Interviewer: The target is the Stc1 domain-containing protein from Agaricomycotina: MAELSTSPTTSSSSIELNDALFCHHGREVCSDCQFDGREDNNLVFGFDPSPRDPLNVPDYSLNKEGKYNCKKHGSDTCNLCYNWKKQISKLNKEAKKSGRKDSGSNFF

The starting nanobody, numbered sequentially along its chain: QVQLQESGGGLVQAGGSLRLSCAASGNAFSNKPMGWYRQAPGKEREFVAAISFLGRTRYADSVKGRFTISRDNAKNTVYLQMNSLKPEDTAVYYCASYSREYWGQGTQVTVSS

Designer: Every structure and every verdict on binding here comes from prediction, not measurement.

Interviewer: What happens with R56→S/Y98→R in the binder?

Designer: The variant ranks far worse than the start. R56, in CDR2, forms a salt bridge with target D40 and hydrogen-bonds to N41 and the D19 backbone. Y98, in CDR3, rests against target L43 and P49 and bonds to the F47 backbone. Serine lacks arginine's reach and charge, and arginine lacks tyrosine's ring. Either loss could matter, and no reliable binding arrangement emerges.

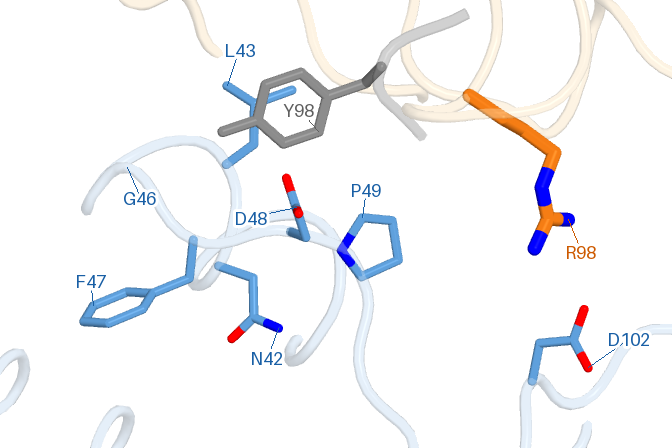
Y98→R overlaid on the earlier pose near target L43, F47 and P49, with the old side chain gray, the new one orange and target residues blue. Throughout, dashed lines are the polar contacts of just the one model drawn; the text counts only contacts that most of the models share.

Interviewer: And R100→P by itself?

Designer: That is predicted to be harmful. Binder R100, in CDR3, pairs with target D48. Proline removes the charge and restricts the backbone, and either may explain why the nanobody's placement becomes uncertain.

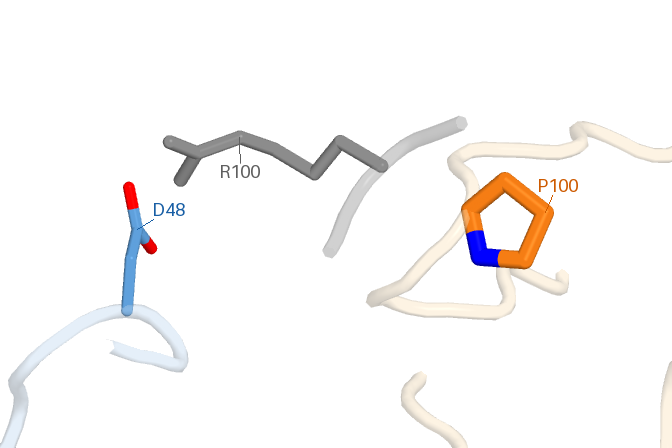
R100→P overlaid on the earlier pose beside target D48.

Interviewer: What about N31→Y/L54→R/E101→K?

Designer: It ranks better and becomes the best design so far. In CDR1, N31 has no stable contact, whereas Y31 hydrogen-bonds to target S13 and lies against F35. In CDR2, L54 only grazes the target, while R54 forms salt bridges with E16 and D40 and bonds to N41 and the D19 backbone. K101, in CDR3, newly reaches target G104. The binder shifts, and its K32 pairs with target E39. Added positive charge plausibly suits this acidic surface, but I can't divide the credit.

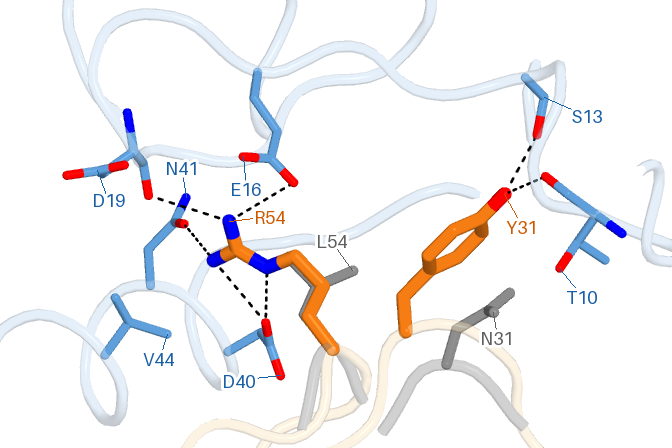
L54→R/N31→Y near target S13, E16, D19 and D40, with the old binder overlaid on the new pose.

Interviewer: From there, how does R58→G/Y98→R/R100→V fare?

Designer: It is predicted to bind far worse, with no trustworthy pose. Binder R58, in CDR2, and Y98 both cover target L43, while R100 now only brushes P49. Glycine removes one cover and arginine puts a charge in place of the other, which probably suits a leucine poorly.

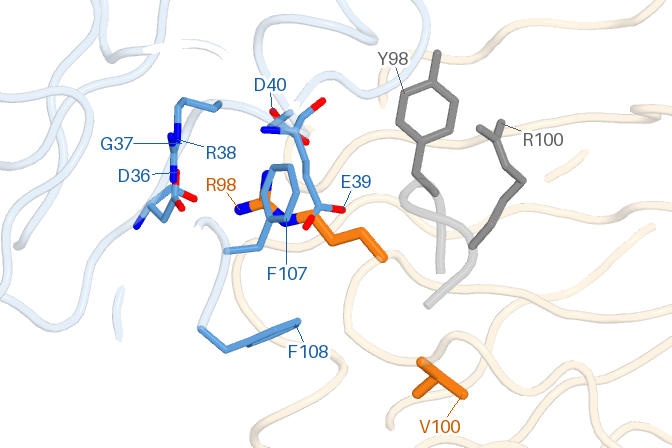
Y98→R/R100→V overlaid on the earlier pose, with target E39, D40 and F107.

Interviewer: What does Y31→E/Y102→M do?

Designer: This pair ranks worse. Glutamate loses Y31's contacts with target S13 and F35, and the binder moves, breaking the bridge from its K32 to target E39. Binder position 102 makes no lasting contact either way, so I suspect the lost ring at 31, though it isn't isolated.

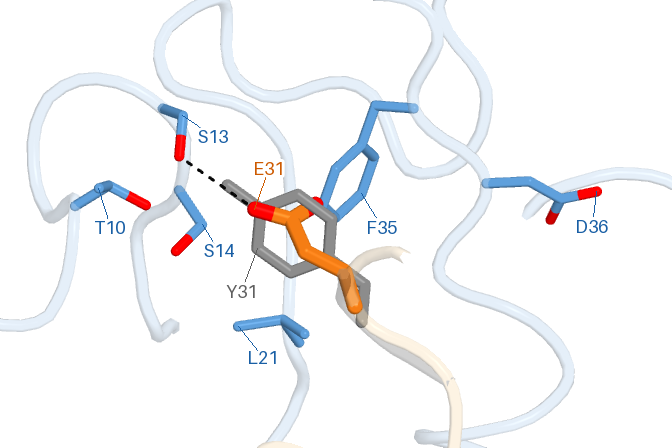
Y31→E with target S13, F35 and D36.

Interviewer: How about S52→Q?

Designer: The prediction is far worse binding. Binder S52, in CDR2, sits against target L43, and with glutamine the complex has no dependable arrangement. The longer side chain probably lacks room beside that helix.

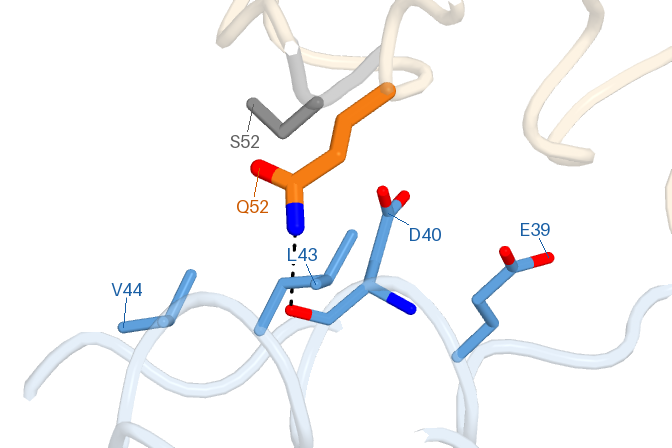
S52→Q with target D40, L43 and V44.

Interviewer: And R54→K/Y98→R?

Designer: That variant ranks far worse and finds no convincing pose. Lysine keeps the charge, but is less able than R54's branched tip to bond with target E16, D19, D40 and N41 together. Still, every variant containing Y98→R has dropped sharply, so lysine may not be responsible.

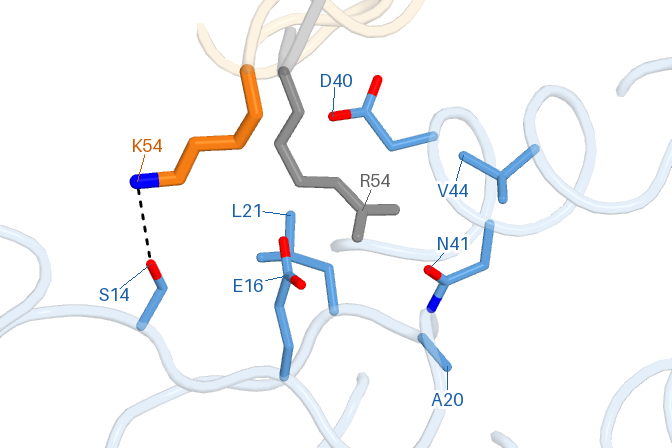
R54→K with target E16, D40 and N41.

Interviewer: What comes of P33→L/F53→E/Y98→F?

Designer: Together they are predicted to be very harmful. P33, in CDR1, nestles against target E39, D40 and L43, and the backbone of F53, in CDR2, bonds to D40. The binder shifts, and all three positions lose their hold. Leucine is bulkier, glutamate brings negative charge near an acidic patch, and phenylalanine lacks Y98's hydroxyl. Any of these could contribute.

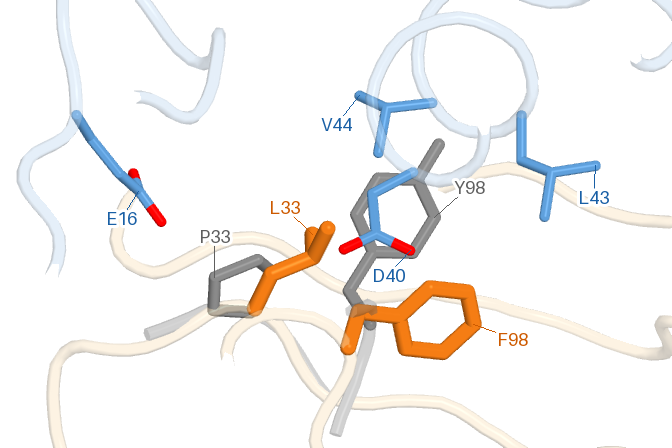
Y98→F/P33→L with target D40, L43 and V44, the old binder overlaid on the new pose.

Interviewer: What about R56→H?

Designer: It is predicted to bind better, and is now the best design so far. Since R54 arrived, binder R56 has been left leaning on target V44. Histidine keeps that contact, and binder Y31 gains one with target S14. A compact, mostly neutral ring may suit valine better than a long charged chain, though the contacts change little.

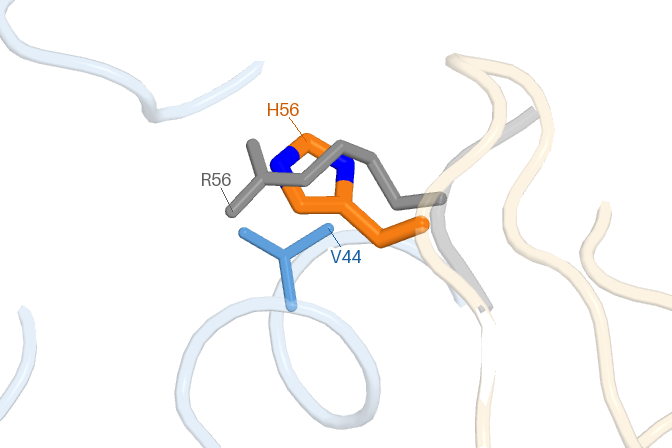
R56→H beside target V44.

Interviewer: Building on that, what of F53→Y/S99→D?

Designer: The ranking stays about level, so neither is kept. Binder position 53 bonds to target D40 through its backbone, which tyrosine preserves. In CDR3, D99 touches target E39 as serine does, bringing like charges together without an evident net cost.

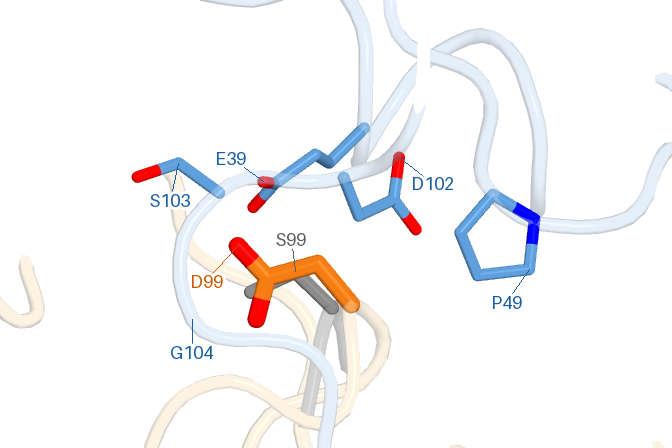
S99→D with target E39, P49 and G104.

Interviewer: And S99→D alone?

Designer: It is predicted to be harmless, but no improvement, and is set aside. D99 again lies near target E39 and also touches P49. Binder Y37 and R100 pick up target F108 and N106, while Y31 loses S14 and L21. Those changes may cancel out.

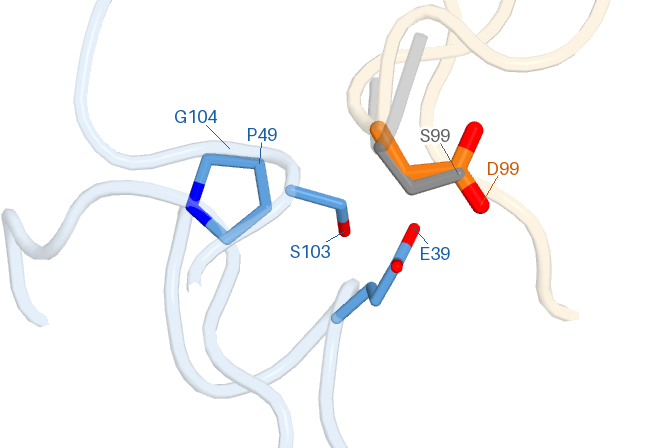
S99→D with target E39, P49 and S103.

Interviewer: How does N27→G/R54→G/Y98→V turn out?

Designer: It ranks about the same and isn't adopted. N27, in CDR1, has hardly any contact to lose, but G54 gives up the salt bridges to target E16 and D40, and V98 leaves L43 and P49. The binder shifts, with its V98, P33 and Y37 meeting target F107 and its F47 meeting F108. These phenylalanines at the target's tail may compensate, so R54 and Y98 aren't indispensable in every pose.

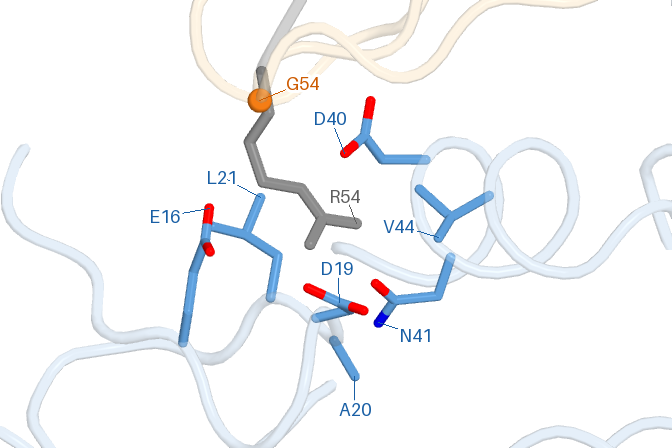
R54→G with target E16, D19, D40 and N41.

Interviewer: What happens with S52→Y/K101→R?

Designer: Predicted binding is far worse, and no pose is credible. K101→R keeps the charge at a position touching target G104, whereas tyrosine puts a large ring where serine meets L43. Given the glutamine result, crowding at 52 is the likelier cause.

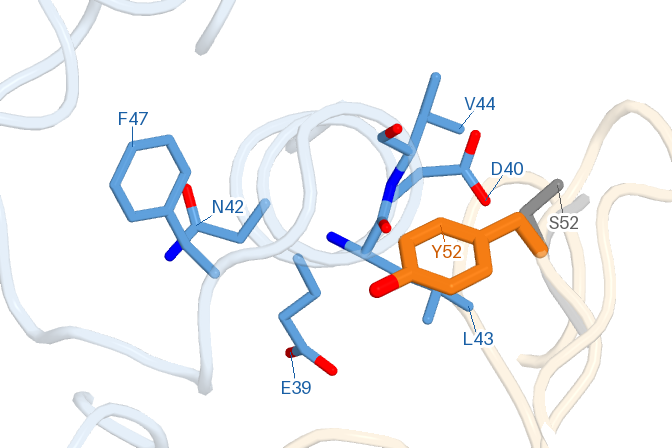
S52→Y overlaid on the earlier pose near target D40, L43 and V44.

Interviewer: What does F53→Y do on its own?

Designer: The ranking is essentially unchanged, and phenylalanine stays. The backbone bond to target D40 persists and the added hydroxyl finds no partner, while binder Y31 loses its touch on target S14.

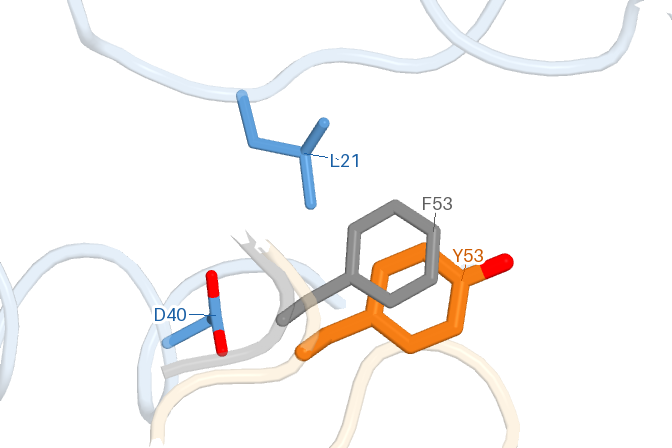
F53→Y with target L21 and D40.

Interviewer: And P33→L/I51→V?

Designer: This variant ranks far worse. L33 keeps target E39 and reaches F107, but gives up proline's contacts with D40 and L43. Binder position 51, in CDR2, loses only a glancing contact with L43. As the binder shifts, its A50 leaves L43 and its K32 leaves E39. Both variants with L33 suffer, suggesting proline fits better, though neither tests it alone.

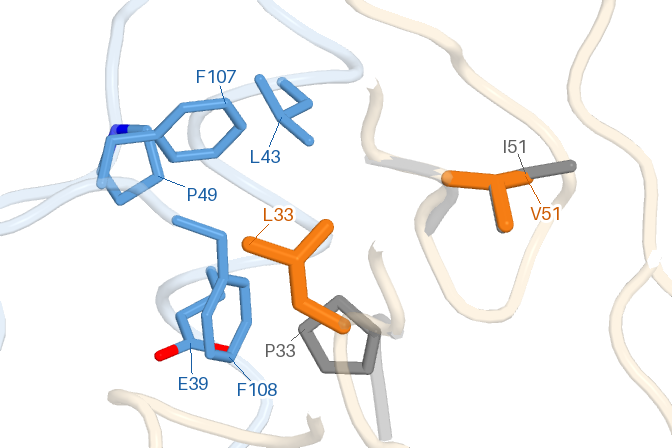
P33→L/I51→V near target E39, L43 and F107, with the old binder overlaid on the new pose.

Interviewer: What about K32→R/S99→D?

Designer: The pair is predicted to be helpful and gives the best design so far. The contacts don't explain why: R32, in CDR1, loses lysine's salt bridge to target E39 and gains no steady partner, while D99 touches E39 as serine does. Since S99→D alone is neutral, the gain seems to need R32, by itself or in combination.

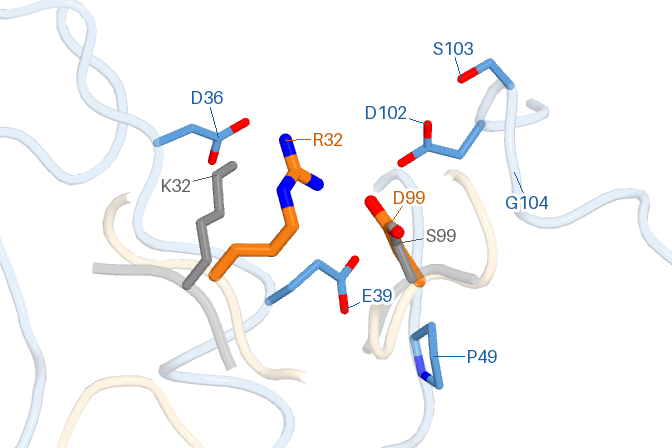
S99→D/K32→R with target D36, E39 and P49.

Interviewer: How does F53→Y do in that setting?

Designer: It ranks no differently to speak of and isn't carried forward. Either ring leaves the backbone bond to target D40 intact, which probably explains the indifference.

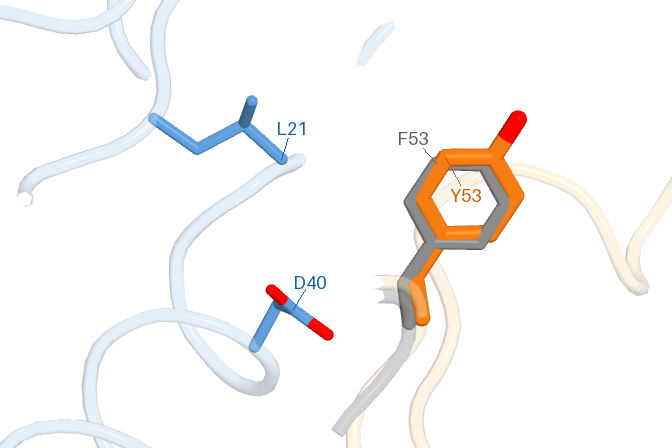
F53→Y beside target L21 and D40.

Interviewer: And S52→T?

Designer: It is predicted to bind far worse. Threonine touches target D40 and V44 as well as L43, but binder A50 loses L43. Even one added methyl group seems to disturb the fit, so more contacts need not mean a better design.

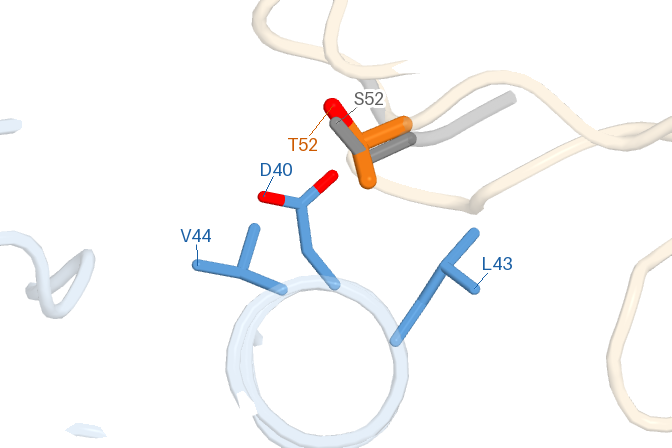
S52→T with target D40, L43 and V44.

Interviewer: Which design is best overall?

Designer: The one carrying N31→Y/K32→R/L54→R/R56→H/S99→D/E101→K. It ranks far better than the start, with moderate confidence in its predicted interface.

Its sequence is: QVQLQESGGGLVQAGGSLRLSCAASGNAFSYRPMGWYRQAPGKEREFVAAISFRGHTRYADSVKGRFTISRDNAKNTVYLQMNSLKPEDTAVYYCASYDRKYWGQGTQVTVSS

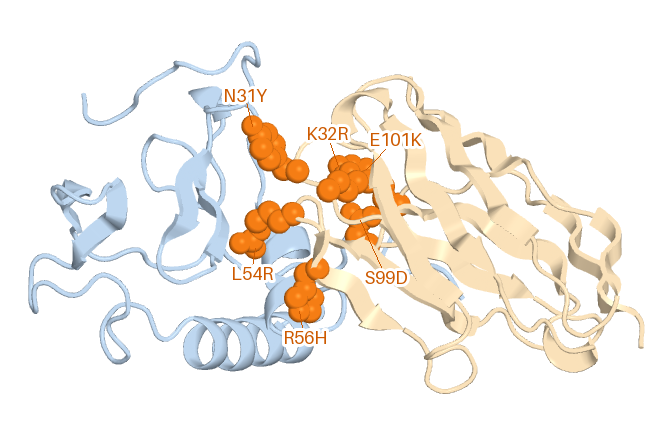
The final complex, with the target pale blue, the binder pale orange and side chains that differ from the start as orange spheres.

Interviewer: What does this target want from a binder?

Designer: The predictions favor close packing around target L43, supplied by binder P33, A50, S52, R58 and Y98, with histidine at 56 against target V44. Around that center they favor arginines facing acidic residues: binder R54 toward target E16 and D40, and R58 toward D48. Tyrosines offer both a ring and a hydrogen bond, with binder Y31 meeting target F35 and S13, and Y98 meeting P49 and the F47 backbone. Losing R54 and Y98 together is tolerated only in a shifted pose that leans on the target's tail.

Binder position 53 accepts phenylalanine or tyrosine, and 99 accepts serine or aspartate, with aspartate favored alongside R32. Above all, the predictions argue against anything larger than serine at 52. Proline at 100 is disfavored in the starting design, and arginine at 98, leucine at 33 and glutamate at 31 also look best avoided, though those three appear only alongside other replacements.